# Designing a minibinder against a Sphingomonadales histidine kinase

The target is a histidine kinase from Sphingomonadales, possibly a single domain of it. Its binding site combines hydrophobic side chains on helices and strands with loops whose backbone is available for hydrogen bonds.

Target sequence: MWSKRINGSIETETFPAAPDLVMVFGPTERLADQAFIDRLAQRYDGAILTGCSSGTMVSGNQIDDDAVVVLGMGFDHTRLALAVQPLPDSDLSFAAGAGLARDLADDSLAGIFILSNGLNVNGSALVAGIRSAVGDTVVLSGGLAGDGARFSDTRVLARGGNPSDVVAAIGFYGDHVRIAHGSAGGWQPFGPLRTISDAAGSELRGLDDEPALALYERYLGEEAADLPASGLLYPLEIWDPQKPDDRVVRTLLAIDRAKGTLTFAGDMPQGWKARLMRGMFDDLINGASSAARHAADQAATWGVAPSACLAISCVGRRLLMGQRTEEELAAVSTVLGADIALAGFYSYGEIAPQNLTAVPCLHNQTMTITLIGERT

Starting design, a three-helix minibinder of 71 residues: SEEERDERDERILAIFAFLMLRLIRKAKQSGNPEYLEKVFDFVKEVIKVLKKKYSKKAFEKFIKNLKEGLS

The two are predicted to dock like this:
């Protein structure tokens, strides 16, 4: 197996051999240009060509808001397949996931890497659809295409095109391929375990039968004066008590002082557990290091070095960290070493398992690391 | 500096735009017109707070990004 990232002009840089898989990450405007996509398809004829739009691309230990990053991979013993399903409406997310899984299902399927429409998708339903037709041993990973801070158009490269209304997936098959995954946000516990006692959709009304806003302000102390902005550093970690390893982080959107309530950017299910979290930038960067270490610890059992890394981080982390954003990629690169081909993007959502035994789910504001290798 | 403050304000408001658009899209996906109207009313109130707290330049960019994301 070989892997190489192209960091400059695709016309001047070459791969060591004809690739089997080419992944392209770039600004929406570049990936929306059909003439550009036609040139990529012609240049990499015979390979599976996929990718997605983003506002920020990962290029080794650096980020770039304007670059097109190309990751090529060649395999000696691994079969690949591309599946594509329509996803024009989020109501179709489960059906699209189930269709991808049926198209890719095989006894030798080791992993699926998913690139999806980032605007009209229900990520949890998409993953549930995939899991309905593939076994728990199949590694699921991927992300939702992005558009940076524009939020108006996302593109997925599939079958020589650049549609905005699909989900694509790459299946990896055989006994030689190895796929490892790590995911972490770096958010630290800041409050006691509580129960969501009163909520409606995304509106949190009560924790342990106390008014949610009053409790939240008590823990933030002086930082409460800068709500809702200060809440960006104080998300809630929530989970189903019947699935205690499946944790998600919810970010505060707004407060309502008249009602004493909080609104989050996602569902707040009544009866779930909740814990107030705090994120310092150094903790977020250490979280990215931890995600890389978790994946590297899995890969240490392969008997071969990982060849490629796909780093998929959240657009929220890019916007929060600003000028410090590259520090999380430097932390990942330090863990993985300089010889790995490291590429990726800042997504509108990350697809990753919570741990080795957890069902993969959509993460909020995480760094996710997928390592790919091939045993001889 | 004022440039550093403007850049910080733009990033904070971009995060709120992202969160608001996700919330509005979720409300549309619910098929519940009362819930969608409630979410719009709530977002409008938050926008009023954000307008007062952040630079004019950052707020104008934020409104542009919200409008593009809603179309």
């Amino acid at each position: 197996m070989w892997s190489k990232r192209i960091n400059g002009s695709i016309e001047t840089e070459t791969f060591p051999a004809a690739p089997d898989l080419v992944m392209v990450f770039g600004p929406t405007e570049r990936l929306a240009d059909q003439a550009f996509i036609d040139r990529l398809a012609q240049r990499y004829d015979g390979a599976i060509l996929t990718g997605c739009s983003s506002g920020t691309m990962v290029s080794g230990n650096q980020i770039d808001d304007d670059a097109v990053v190309v990751l090529g991979m060649g395999f000696d013993h691994t079969r690949l397949a591309l599946a594509v399903q329509p996803l024009p409406d989020s109501d179709l997310s489960f059906a699209a996931g189930a269709g991808l899984a049926r198209d890719l299902a095989d006894d030798s399927l080791a992993g699926i890497f998913i690139l999806s429409n980032g605007l009209n998708v229900n990520g949890s339903a998409l993953v549930a659809g995939i899991r309905s037709a593939v076994g728990d041993t199949v590694v699921l990973s991927g992300g939702l295409a992005g558009d940076g801070a524009r939020f108006s158009d996302t593109r997925v490269l599939a079958r020589g095109g650049n549609p905005s209304d699909v989900v694509a997936a790459i299946g990896f098959y055989g006994d030689h391929v190895r796929i490892a995954h790590g995911s972490a946000g770096g958010w630290q516990p800041f409050g006691p375990l509580r129960t969501i006692s009163d909520a409606a959709g995304s509106e949190l009304r009560g924790l342990d039968d106390e008014p949610a806003l009053a409790l939240y302000e008590r823990y933030l102390g002086e930082e409460a004066a800068d709500l809702p902005a200060s809440g960006l550093l104080y998300p809630l970690e929530i989970w189903d008590p019947q699935k205690p390893d499946d944790r998600v982080v919810r970010t505060l959107l707004a407060i309502d002082r008249a009602k004493g309530t909080l609104t989050f950017a996602g569902d707040m299910p009544q009866g779930w557990k909740a814990r107030l979290m705090r994120g310092m930038f150094d903790d977020l960067i250490n979280g990215a290091s931890s995600a890389a270490r978790h994946a590297a610890d899995q890969a240490a059992t392969w008997g071969v070095a990982p060849s490629a890394c796909l780093a998929i981080s959240c657009v929220g982390r890019r916007l929060l960290m600003g000028q410090r954003t590259e520090e999380e990629l430097a932390a990942v690169s330090t863990v993985l070493g300089a010889d790995i081909a490291l590429a990726g993007f800042y997504s509108y959502g990350e697809i990753a398992p919570q741990n080795l035994t957890a069902v993969p789910c959509l993460h909020n504001q995480t760094m996710t690391i997928t390592l790919i290798g091939e045993r001889t | 500096s004022e440039e550093e403050r403007d850049e910080r304000d733009e990033r904070i408001l971009a995060i709120f735009a992202f969160l608001m658009l996700r919330l509005i899209r979720k409300a549309k996906q619910s098929g519940n017109p009362e819930y969608l109207e409630k979410v719009f009313d709530f977002v409008k109130e938050v926008i009023k707070v954000l307008k007062k707290k952040y630079s004019k330049k950052a707020f104008e960019k934020f409104i542009k990004n919200l409008k593009e994301g809603l179309s």

At the start, binder helix 1 supplies most of the interface, reaching target Leu319, Leu232, Phe151 and Ser90. Helix 2 lies against target strand residues Ala254 and Thr263. All structures and binding effects here, however plausible, are computed rather than measured. Each round mutates the parent, meaning the best design so far.

## The centre of the interface

Round 1 combines Phe18Tyr, Leu19His and Val46Leu. Versus the parent, this variant is predicted to bind better. On helix 1, Tyr18 keeps the old ring's contacts with target Phe151 and Val315 and extends to Gly316, Leu319 and Tyr348. His19 meets target Thr251, Leu253 and Ala265, as leucine does. On helix 2, position 46 shifts from target Ala254 to Leu253. Binder Arg11 loses its hydrogen bond to the target Leu319 backbone. Tyrosine's wider reach may explain the gain, but no mutation is tested alone. All three carry forward.

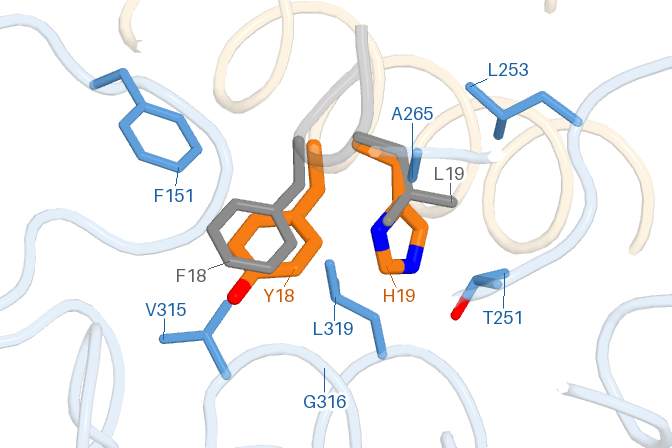
Phe18Tyr and Leu19His, with old side chains in gray, new ones in orange, and target residues including Phe151, Thr251 and Leu319 in blue. Only one of the repeated predictions is pictured each time, with dashes for its possible hydrogen bonds; the discussion ignores those that don't recur across predictions.

Round 2 is Leu21Asn, under which predicted binding is about the same. Both side chains rest against target Phe151 from helix 1, and asparagine adds a hydrogen bond to the target Ala149 backbone. That bond may only repay the cost of taking an amide out of water. Leu21 stays.

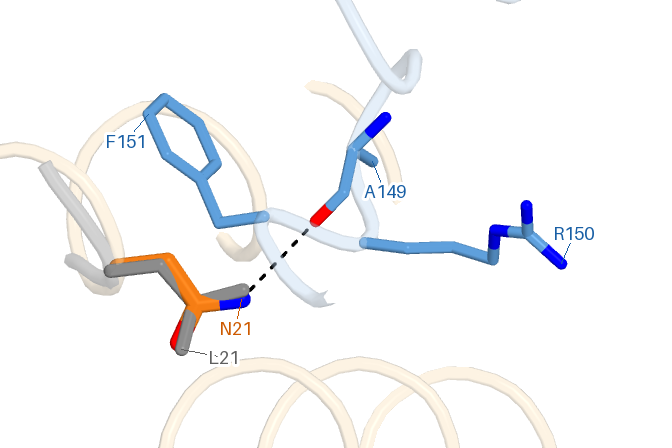
Leu21Asn beside target Ala149, Arg150 and Phe151.

Round 3 introduces Phe16Ile; the binder is now expected to bind far less readily. From helix 1, phenylalanine spans target Pro228 and Leu232 on a helix and Leu253 on a strand. Isoleucine retains only Leu253. New hydrogen bonds elsewhere, including binder His19 to target Thr251 and binder Arg22 to target Asn364, do not compensate. The shorter, branched side chain is still hydrophobic, but apparently cannot bridge this patch. Phe16 stays.

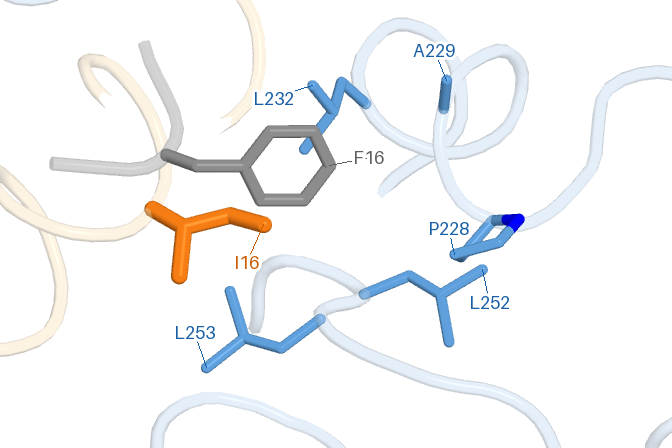
Phe16Ile among target Pro228, Ala229, Leu232 and Leu253.

## The target strands and flanking loops

Round 4 tests Leu46Trp. Versus the parent, it binds better in the prediction. Where leucine simply leans on target Leu253, tryptophan hydrogen-bonds to that residue's backbone. The indole NH offers a donor that neither valine nor leucine has, which plausibly suits an accessible strand carbonyl in hydrophobic surroundings. Meanwhile, binder Ile12 picks up target Ala229, and binder His19 leaves target Leu253. Trp46 joins the parent.

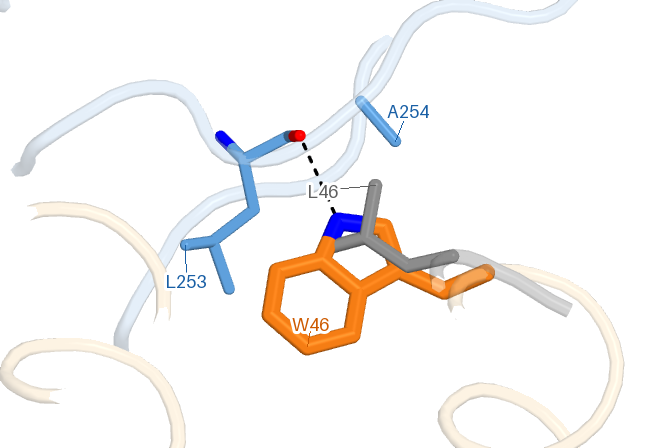
Leu46Trp next to target Leu253 and Ala254.

Under Gln29Asn, in round 5, computed binding is essentially unaffected. At this end of helix 1, either amide touches target Ser90 and hydrogen-bonds to the target Leu119 backbone. The variant adds hydrogen bonds from its residue 29 backbone to target Ser90, and from binder Arg25 to target Asn120. Competition from water may make such peripheral bonds worth little. The parent keeps Gln29.

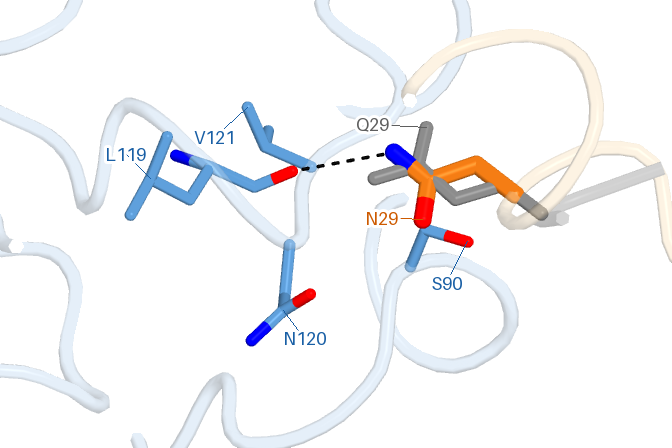
Gln29Asn with target Ser90, Leu119, Asn120 and Val121.

Round 6 brings Leu23Phe; the binder is now predicted to bind more readily. This helix 1 position keeps target Ala265 and Gly266 and also reaches Ser202. Such small loop residues leave a shallow surface that a flat ring probably covers better than leucine. Binder Tyr35 also switches its hydrogen bond from target Ser202 to Asp267, while binder His19 loses target Ala265, so some of the benefit may be indirect. Phe23 carries forward.

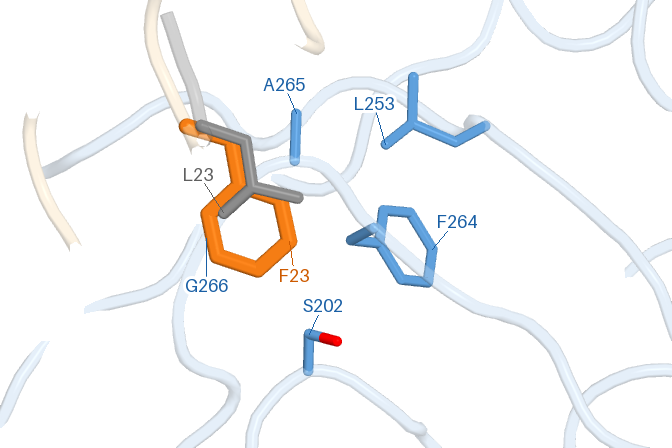
Leu23Phe near target Ser202, Ala265 and Gly266.

Round 7 tests Ile24Val, which is modelled to bind about as well as the parent. Although adjacent to Phe23 on helix 1, neither side chain makes lasting contact with the target, so removing a methyl group plausibly matters little. A hydrogen bond appears between binder His19 and target Thr251 without evident benefit. Ile24 stays.

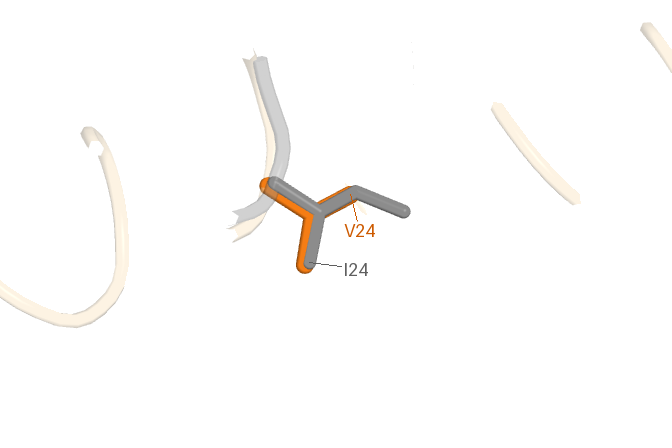
Ile24Val, with no target residue near enough to draw.

Round 8 applies Gln29Asn to the parent that now carries Phe23, and predicted binding is little changed. Asparagine keeps the contact with target Ser90 and adds a hydrogen bond to it, while its target backbone partner is Leu119 instead of glutamine's Val121. This edge seems to accommodate either amide. Gln29 is retained.

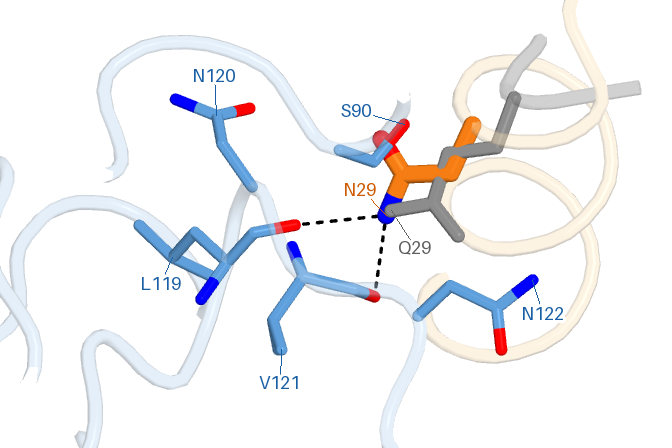
Gln29Asn beside target Ser90 and the stretch from Leu119 to Asn122.

Round 9 combines Phe23Met, Gln29Asn and Phe42Leu; the binder is now expected to bind far less readily. Met23 holds target Ala265 but gives up Ser202 and Gly266. On helix 2, Leu42 holds target Thr263 but gives up Leu253 and Ala254. Binder Tyr35 also loses its hydrogen bond to target Asp267. Asn29 again engages target Ser90 and Leu119, and is roughly neutral alone, so the missing rings are the likelier cause. This round cannot separate their effects, and the parent stands.

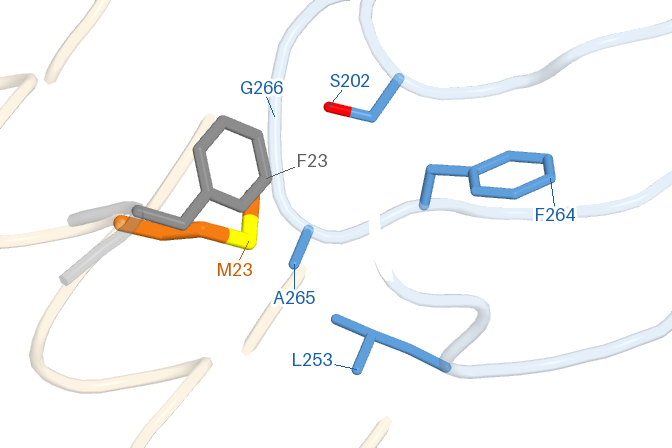
Phe23Met with target Ser202, Leu253, Ala265 and Gly266.

## The patch from target Ala229 to Thr263

Round 10 is Ile12Val. Versus the parent, it is predicted to bind about equally well. Both side chains touch target Ala229 from early in helix 1, suggesting that isoleucine's extra carbon is dispensable here. Ile12 remains.

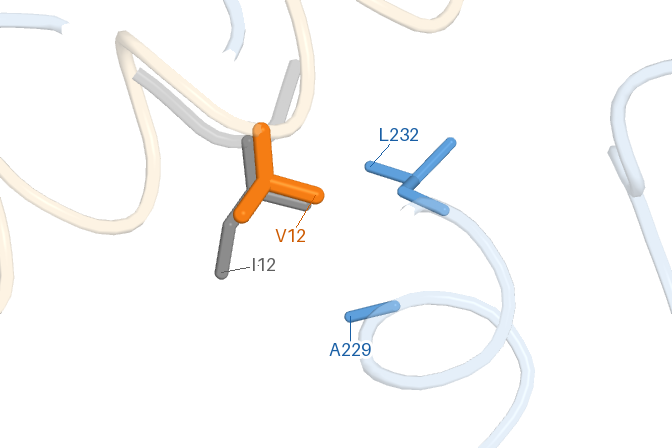
Ile12Val near target Ala229 and Leu232.

Under Phe42Ile, in round 11, computed binding is far worse. Phenylalanine lies across target strand residues Leu253, Ala254 and Thr263, whereas isoleucine merely grazes target Ser202 and Thr263. Binder Trp46 gains target Ala254 and binder Arg22 bonds to target Asn364, without making up the loss. Leucine in round 9 also covers less of this surface, so the strands appear to favor a broad ring over a branched aliphatic group. Phe42 stays.

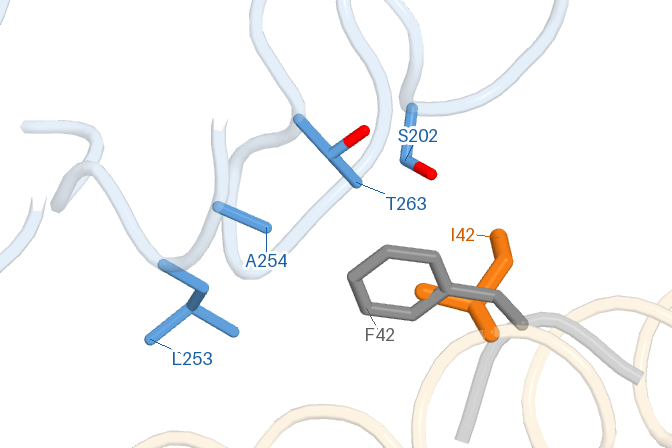
Phe42Ile with target Ser202, Leu253, Ala254 and Thr263.

## Around target Phe151 and Leu119

Round 12 introduces Arg25Tyr; the binder is predicted to bind much as before. On helix 1, tyrosine preserves arginine's contact with target Leu119 and its hydrogen bond to the target Phe151 backbone, and adds packing against Phe151. Reach and hydrogen bonding may therefore matter more here than positive charge. Arg25 is kept.

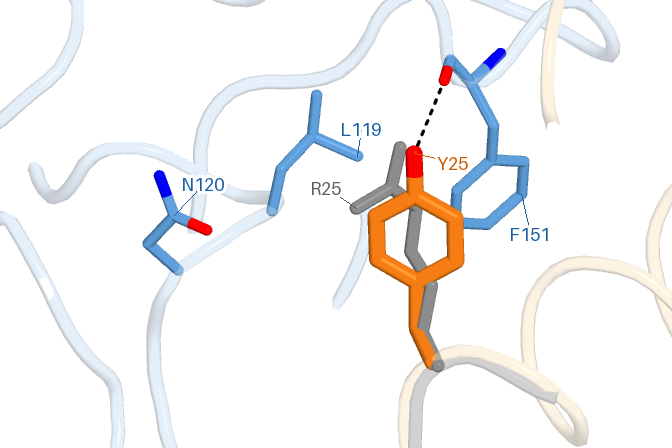
Arg25Tyr beside target Leu119, Asn120 and Phe151.

Round 13 combines His19Asp, Leu21Glu and Gln29Gly on helix 1. Versus the parent, the variant is predicted to bind far worse. In the parent, these positions touch target Thr251, Phe151 and Ser90, respectively. The variant cannot be placed reliably on the target, so there are no new contacts to explain the result. Burying carboxylates near hydrophobic residues is costly, and glycine can destabilize a helix, but neither cause is isolated. None of these mutations is kept.

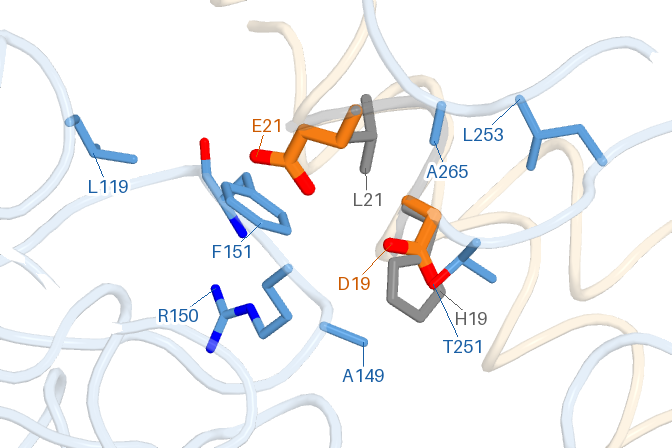
His19Asp and Leu21Glu, laid onto the parent's pose, with target residues including Phe151, Thr251 and Leu253.

## The whole interface

The best design is the parent from round 6, carrying Phe18Tyr, Leu19His, Leu23Phe and Val46Trp, the latter by way of leucine. It is predicted to bind far better than the start, and its interface is modelled with confidence.

Final sequence: SEEERDERDERILAIFAYHMLRFIRKAKQSGNPEYLEKVFDFVKEWIKVLKKKYSKKAFEKFIKNLKEGLS

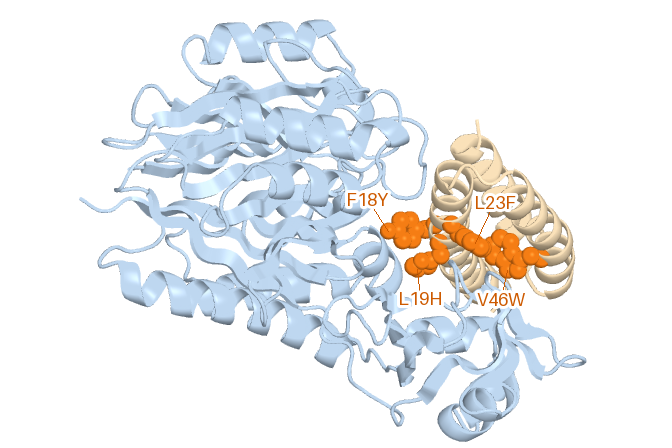
The final complex, with the target in pale blue, the binder in pale orange and side chains that differ from the start as orange spheres.

The predictions favor aromatic rings that span neighbouring parts of the site. Binder Phe16 bridges target Pro228, Leu232 and Leu253; binder Phe23 covers target Ser202, Ala265 and Gly266; and binder Phe42 crosses the target strands. At binder position 46 they favor tryptophan, which can both pack against target Leu253 and hydrogen-bond to its backbone. Binder Tyr18, near target Phe151 and Val315, and binder His19, against target Thr251, are supported only as part of a combined change.

Binder positions 12, 21, 24, 25 and 29 tolerate the single substitutions tried, and extra hydrogen bonds from positions 21 and 29 bring no clear predicted gain. The predictions argue against replacing the rings at 16, 23 and 42 with aliphatic side chains, and against combining acidic residues at 19 and 21 with glycine at 29.